# Mutational analysis of a minibinder against a CAP domain-containing protein

The surface covered by the binder lay along an exposed strand of the target, a CAP domain-containing protein from Bacillaceae, and extended over the neighbouring helices and loops. The first strand of the 82-residue minibinder paired with this target strand through backbone hydrogen bonds, while two further strands and a helix rested on the flanking surfaces.

Target sequence: MITCMVLLVTCMPRAADGRTVMYKVQPGDSLWEIAVLYNIKLSVLIKENPQFPNPNIIFPGQVVYIPTNDVKTNIEDRIIQLTNAERSINGLQPLKVDPTLSSIARTKSADMRDKNYFSHISPTYGSTFNMLRAYGVHFHTGAENIAVGHSSAEEVVNFWMNNSGHRANVLNHEMTHIGVGYTTGGSYGHYWTQILVQK

Starting binder sequence: KKIRILLLFSKSFKLNPKTDKVVVSLSVTVVRIEGDDVTPVTSSSTSTFFFSDDEEEEEEAEEEEAAIERRLFARAFSRVFR

Here is the predicted structure of the unmutated complex.
């Protein structure tokens, strides 16, 4: 009880931190499709974007504000939202969330935590390629970004975008689907896995 | 005094089923954060492996990849604390 009260007090200022990301409308977009891609309610997206007097009409190049702020924000969804915001800024289609990829990514993050390693190669599961095959994921191209250390989702994505190898994975125009896994504990405190595939 | 370390690895892989080749690109980044000072150091490598249905050959390729990854990490890590 006391621990929960301390955590609640500590977390309350975080709700005020502002977590709206900007998305540049692409040809063929609608607010409905954008809401689906970012896994938010259309009504919430419309409310956050009063600059569209008719929400059925948007044009390429306009900016849509995606509300990602929540005191109980799912960290994995946050990584996905930030990733798709970066892709939008760079003129790319948002990636579709694939629950199977997220399951693989969570398994990877937990494996690194529990087996005390940081590597693309699991002593249990082998390579990312092996894990994809084992789960029946069909793909042509794949990528994996992983990170460990005491950090936030925003900081991890920022560092991925500021390093050419990680950035190239995020901005690969061929990629169609994403999964993200996040866990805490272990030697590094925080474990992050982002899997991208071209299906 | 307040030093945080963040480790970030990236991998991309593309299978060419006609040639049975897999092109793997690896990047390793070590980030030292000390107050406002942020020092990221990256080391990268691209390798070509043969894709095999043989589990032993696939394991050997994975071991070679892991060894490359460890070398990239050692290089980046030593430069962060140089």
């Amino acid at each position: 009880m006391i621990t929960c009260m301390v955590l609640l007090v500590t977390c309350m200022p975080r709700a005020a931190d502002g977590r709206t990301v900007m998305y540049k409308v692409q040809p063929g977009d609608s607010l409905w499709e954008i809401a689906v891609l970012y896994n938010i309610k259309l009504s919430v997206l419309i409310k956050e974007n009063p600059q569209f007097p008719n929400p059925n009409i948007i044009f390429p190049g306009q900016v849509v504000y995606i509300p990602t702020n929540d005191v109980k924000t799912n960290i994995e969804d946050r990584i996905i939202q930030l990733t798709n915001a970066e892709r939008s800024i760079n003129g790319l289609q948002p990636l579709k969330v694939d629950p199977t990829l997220s399951s693989i990514a969570r398994t990877k993050s937990a494996d690194m935590r529990d087996k005390n390693y940081f590597s693309h190669i699991s002593p249990t599961y082998g390579s990312t390629f092996n894990m994809l095959r084992a789960y029946g994921v069909h793909f042509h191209t794949g990528a994996e970004n992983i990170a460990v250390g005491h950090s936030s989702a925003e900081e991890v994505v920022n560092f991925w975008m500021n390093n050419s190898g990680h950035r190239a994975n995020v901005l690969n125009h061929e990629m169609t689907h994403i999964g993200v896994g996040y866990t805490t504990g272990g030697s590094y405190g925080h474990y992050w896995t982002q899997i991208l595939v071209q299906k | 005094k307040k030093i945080r370390i963040l480790l970030l690895f990236s991998k991309s892989f593309k299978l060419n089923p006609k040639t049975d080749k897999v092109v793997v690109s690896l990047s390793v980044t070590v980030v030292r954060i000390e107050g406002d000072d942020v020092t990221p150091v990256t080391s990268s490598s691209t390798s070509t492996f043969f894709f095999s249905d043989d589990e032993e050959e696939e394991e050997e390729a994975e071991e070679e990849e892991a060894a490359i990854e460890r070398r990239l990490f050692a290089r980046a890590f030593s430069r962060v604390f140089r």

All structures and outcomes were computed rather than measured, and real binding may differ from these predictions. At each step, mutations were made in the binder and judged against the template, the best design up to that point.

## 1. Glu69→Asp

Glu69→Asp, in the binder's helix, caused a large predicted loss and was discarded. The glutamate had packed against target Ser119 and hydrogen-bonded to it and to the backbone of target His120. Aspartate, a methylene shorter, kept the bonds but not the packing, while binder Leu8 exchanged its backbone hydrogen bond to target His166 for packing. Reach may have mattered, although these modest changes did not fully explain the loss.

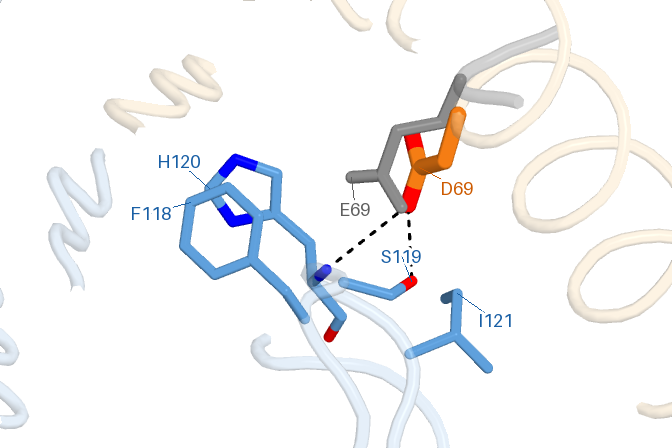
Glu69→Asp beside target Ser119 and His120, with the old side chain in gray, the new one in orange and target residues in blue. Here and below, any dashes link polar atoms that lie close in one sampled model; the discussion ignores those that don't recur across predictions.

## 2. Glu58→Gln, Glu65→Met and Ala66→Tyr

The helix mutations Glu58→Gln, Glu65→Met and Ala66→Tyr together left the prediction about level, and the template stood. Gln58 gave up the salt bridge to target Arg133, and Met65 only grazed target Ile121, against which the glutamate had packed. The larger Tyr66 kept alanine's contact with Ile121 and also reached target Ser119, so added and lost contacts may have offset each other.

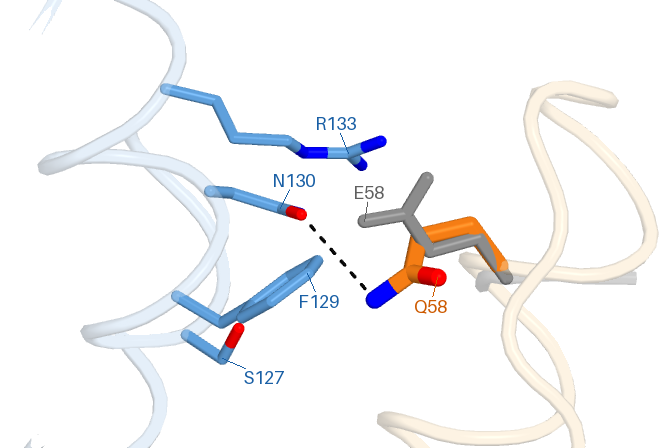
Glu58→Gln with target Ser127, Phe129, Asn130 and Arg133.

## 3. Ser27→Thr

Ser27→Thr, in the second strand, gave a predicted gain and entered the template. Serine had scarcely reached target Gly165 and His166, whereas threonine packed against both. Nearby, binder Ser10 gained hydrogen bonds to target Asn145 and His166, and binder Leu8 lost its backbone bond to the latter. Threonine's extra methyl group probably filled a small gap, and its branched shape generally suits a strand.

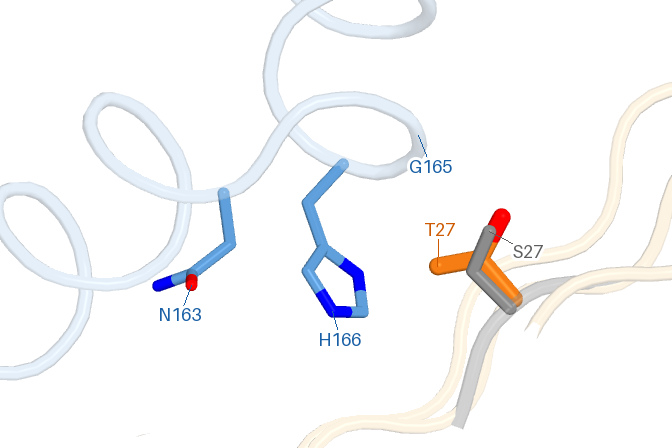
Ser27→Thr with target Asn163, Gly165 and His166.

## 4. Ser10→Gly, Ser12→Gly and Glu58→Ile

Combining Ser10→Gly and Ser12→Gly in the first strand with Glu58→Ile in the helix produced a predicted gain, and all three were carried forward. Gly10 kept the backbone hydrogen bond to target His120 but shed serine's contacts with Asn145 and His166, while position 12 remained marginal. Ile58 lost both the hydrogen bond to target Asn130 and the salt bridge to Arg133.

The new contacts arose elsewhere: binder Val22 met target Phe129, binder Phe51 met target Phe139, and the backbone of binder Ser52 bonded to target Arg133. The binder may have settled more closely onto this aromatic patch, but no single mutation could be credited.

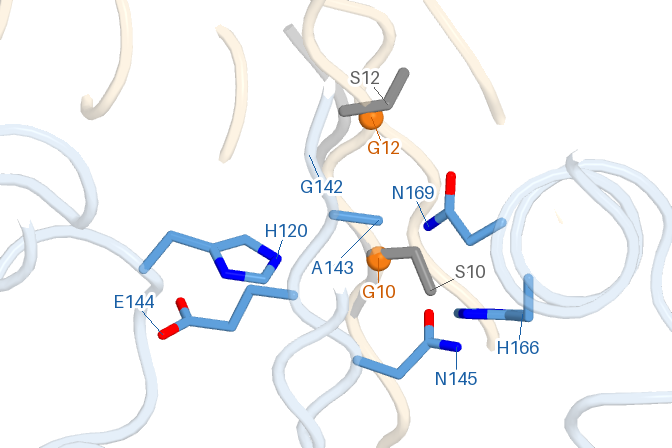
Ser10→Gly and Ser12→Gly among target His120, Gly142, Ala143, Asn145 and His166.

## 5. Leu6→Pro, Leu8→Tyr and Leu26→Tyr

With Leu6→Pro and Leu8→Tyr in the first strand and Leu26→Tyr in the second, the design suffered a large predicted loss and was dropped. It could no longer be placed reliably on the target. Leu6 had lain against target Gly149, Ser151, Glu155 and Phe159, and Leu8 against Ala147, Phe159 and Trp160, whereas Leu26 had only brushed target His120. Proline may have distorted the pairing strand, or tyrosine crowded the nonpolar site around position 8, but these effects were not separated.

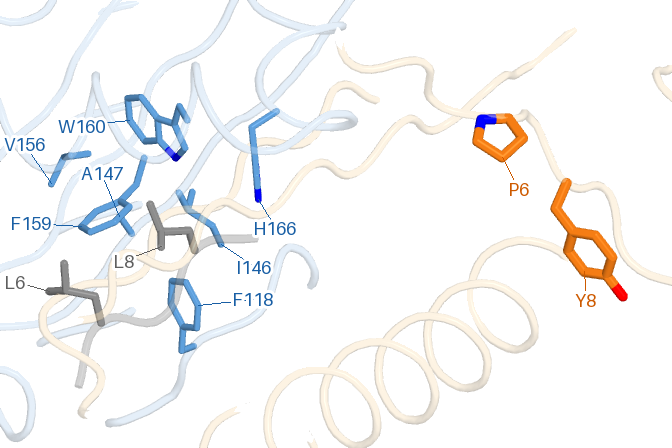
Leu8→Tyr and Leu6→Pro superimposed on the template's pose, near target Ala147, Phe159 and Trp160.

## 6. Asp53→Glu

The loop mutation Asp53→Glu made no appreciable predicted difference and was not retained. Aspartate had made only glancing contact with target Arg133, and glutamate found no stable partner, consistent with a peripheral position.

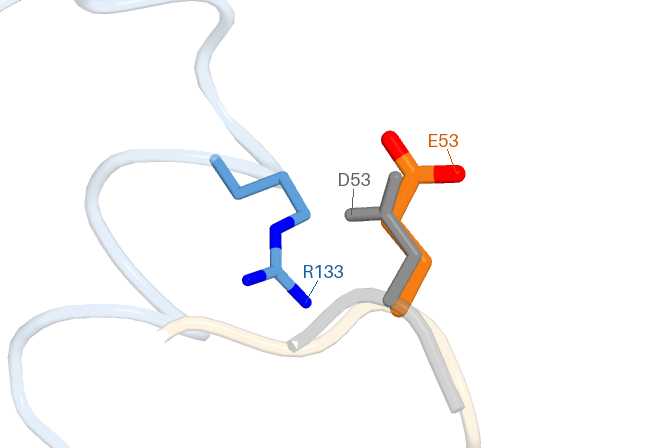
Asp53→Glu with target Arg133.

## 7. Lys11→Met, Asp37→Lys and Asp53→Glu

Lys11→Met, Asp37→Lys and Asp53→Glu were jointly predicted to be neutral, leaving the template unchanged. In the first strand, Met11 preserved the backbone hydrogen bonds to target His120, Glu144 and Asn169. It still packed against His120, with target Thr128 replacing Phe129 as its other neighbour. Methionine plausibly stood in for the aliphatic stem of lysine. Neither Lys37, in the third strand, nor Glu53 engaged the target steadily.

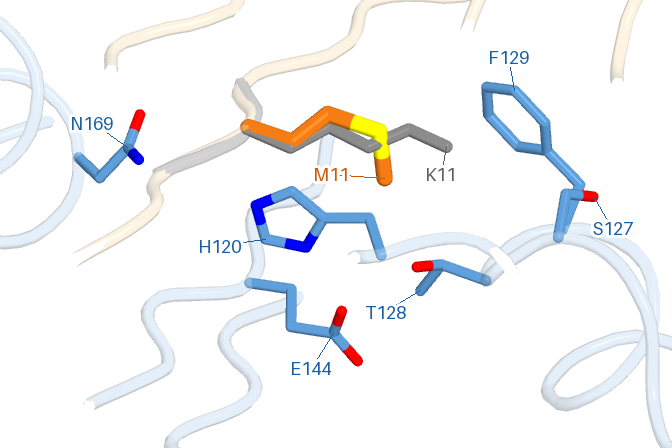
Lys11→Met with target His120, Thr128, Phe129, Glu144 and Asn169.

## 8. Leu6→Ile, Ile33→Lys and Thr42→Phe

Leu6→Ile, Ile33→Lys and Thr42→Phe, one in each strand, brought a large predicted loss and were rejected. In the template, Leu6 and Ile33 had both covered target Phe159, and Thr42 had hydrogen-bonded to target Asn163. The variant adopted another pose, in which Ile6 and Lys33 had no lasting contacts and Phe42 lay against target Gly149 and His150. Disruption of the nonpolar cluster around Phe159 was a plausible cause, though no one mutation was isolated.

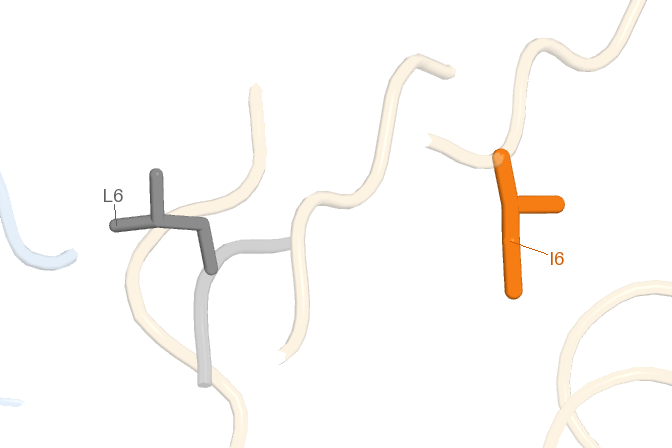
Leu6→Ile with the two binders superimposed.

## 9. Phe73→Tyr

Phe73→Tyr yielded neither a predicted gain nor a loss, so the template was kept. Neither ring made persistent contact with the target from this helix position, which probably explained why the added hydroxyl mattered little.

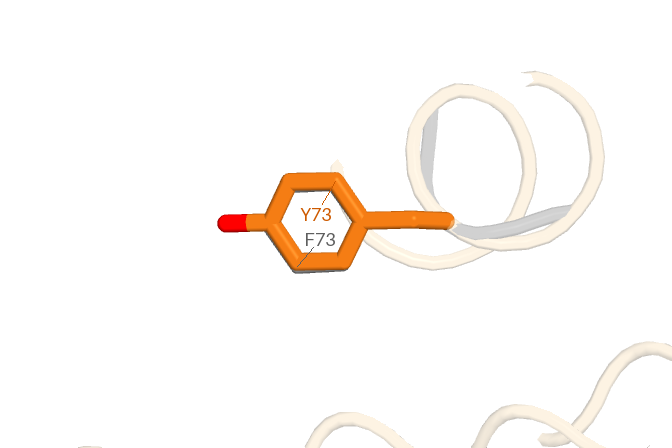
Phe73→Tyr, with no target residue near enough to be drawn.

## 10. Gly10→Thr, Lys11→Tyr and Phe13→Gln

The first-strand mutations Gly10→Thr, Lys11→Tyr and Phe13→Gln led to a large predicted loss and were set aside. No dependable arrangement of the complex emerged. Gly10 and Lys11 had supplied backbone hydrogen bonds, and Phe13 had sat among target Thr128, Phe129, Leu132, Phe139, Gly142 and Ala143. Polar glutamine probably suited this largely hydrophobic pocket poorly, although added bulk at positions 10 and 11 could also have contributed.

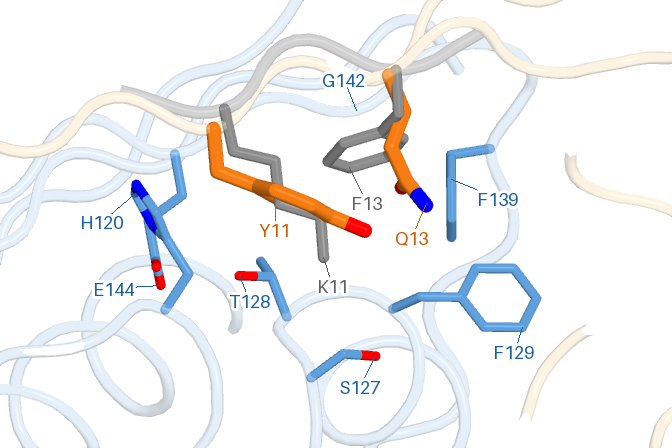
Lys11→Tyr and Phe13→Gln with target His120, Thr128, Phe129, Phe139 and Gly142.

## 11. Phe13→Thr

On its own, Phe13→Thr produced a large predicted loss and was not adopted. The binder moved to a different pose, and threonine retained neither the pocket contacts nor the backbone pairing with target Gly142. This step isolated position 13 and suggested that its large ring anchored the strand, filling a space that a small polar side chain could not.

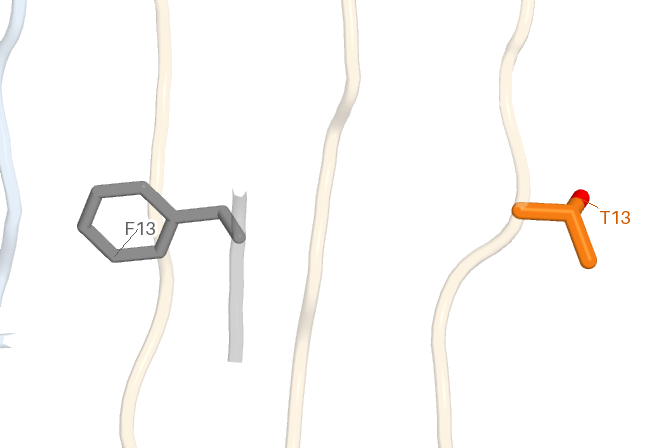
Phe13→Thr with the two binders superimposed.

## 12. Ile5→Val

After Ile5→Val the prediction was essentially unchanged, and isoleucine stayed. Although position 5 belonged to the pairing strand, both residues merely skimmed target Val148 and Gly149, so the missing carbon apparently cost little.

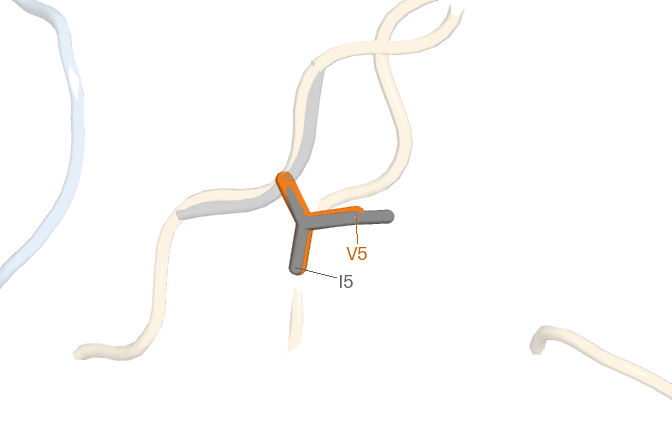
Close-up of Ile5→Val in the binder.

## 13. Lys14→Tyr

Lys14→Tyr, near the end of the first strand, incurred a large predicted loss and was discarded. Lysine had formed a salt bridge with target Glu174. Tyrosine hydrogen-bonded to that residue and packed against target Ala143 and Met175, but did so in an altered pose. The bulky ring may have favored a different arrangement, whose local contacts did not compensate for disturbing the wider interface.

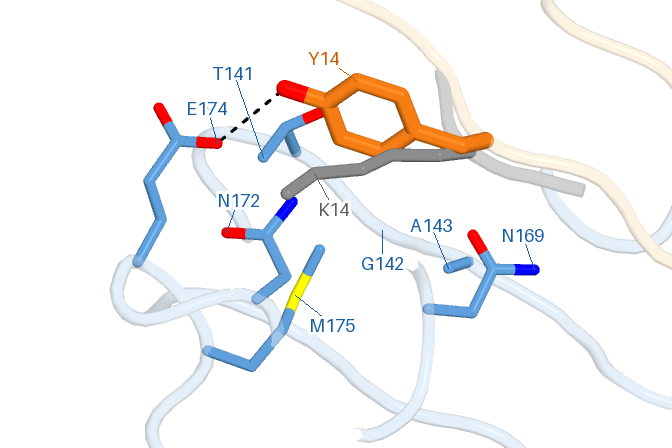
Lys14→Tyr with the two binders superimposed, near target Ala143, Glu174 and Met175.

## 14. Lys11→Met, Asp37→Lys and Pro40→Thr

A design carrying Lys11→Met, Asp37→Lys and Pro40→Thr was predicted to be on a par with the template and did not replace it. Met11 again kept lysine's backbone bonds and its packing against target His120, and position 37 remained outside the interface. In the third strand, proline had lightly touched target Asn163, and threonine added only a faint contact with target Phe159. The charge at position 11 again appeared dispensable.

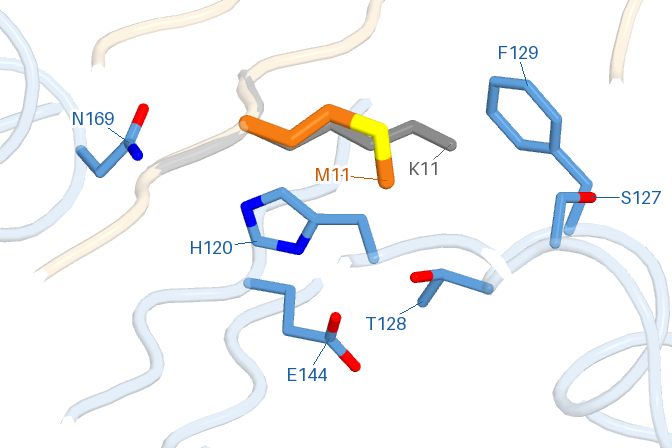
Lys11→Met beside target His120, Ser127, Thr128 and Phe129.

## 15. Ile5→Thr

Ile5→Thr had little predicted effect and was not carried forward. Like isoleucine, threonine hardly reached target Val148 and Gly149, although binder Lys11 lost its backbone bond to target Asn169. All residues examined at position 5 were β-branched, so the tolerance shown covered polarity but not very different shapes.

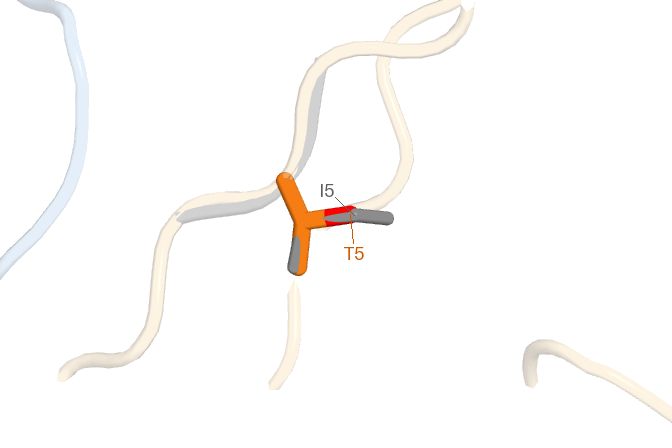
Close-up of Ile5→Thr in the binder.

## 16. Lys14→Glu

The charge reversal Lys14→Glu caused no clear predicted change, and the template stood. The salt bridge with target Glu174 gave way to neighbouring negative charges, without evident penalty. The bridge therefore seemed to contribute little, and the loss with tyrosine more likely reflected its ring than the removal of a positive charge.

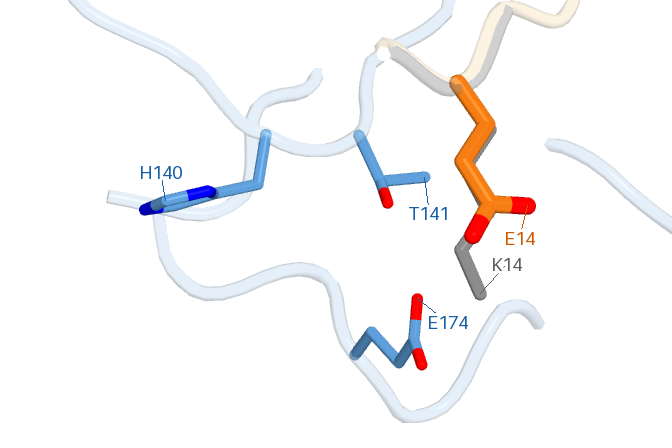
Lys14→Glu with target His140, Thr141 and Glu174.

## The resulting design and the preferences of the target

The best design was that of step 4, which carried Ser10→Gly, Ser12→Gly, Ser27→Thr and Glu58→Ile. It represented a predicted gain over the start, and its interface was modelled with confidence.

Final binder sequence: KKIRILLLFGKGFKLNPKTDKVVVSLTVTVVRIEGDDVTPVTSSSTSTFFFSDDEEEIEEAEEEEAAIERRLFARAFSRVFR

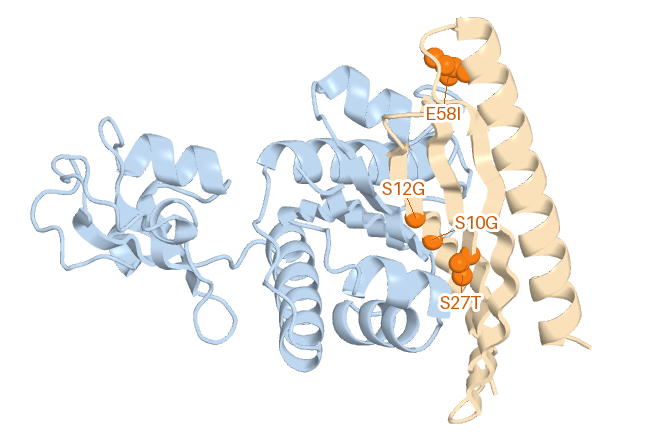
The final complex, with the target in pale blue, the binder in pale orange and side chains that differ from the start as orange spheres.

The predictions favored a binder whose first strand paired with the target backbone from His140 to Val148 and presented hydrophobic side chains on both faces. Binder Phe13 filled the pocket by target Phe129, Leu132 and Phe139, and gave the clearest evidence for a large nonpolar anchor. Binder Leu7 and Phe9, never varied, covered target Phe118, while binder Leu6, Leu8, Val31, Ile33 and Val38 formed an aliphatic cluster around target Phe159.

Around this core, the predictions preferred threonine to serine at position 27, against target Gly165 and His166, and glutamate to aspartate at position 69, against target Ser119. Glycines at 10 and 12 with isoleucine at 58 were favored as a set. Binder positions 5, 11, 37, 40, 53 and 73 accepted at least some substitution, and position 14 accepted either charge. The changes to avoid, as modelled, were a small polar residue at 13, tyrosine at 14 and a shorter acid at 69. On the weaker evidence of combined mutations, so were proline in the pairing strand and added bulk or charge around target Phe159.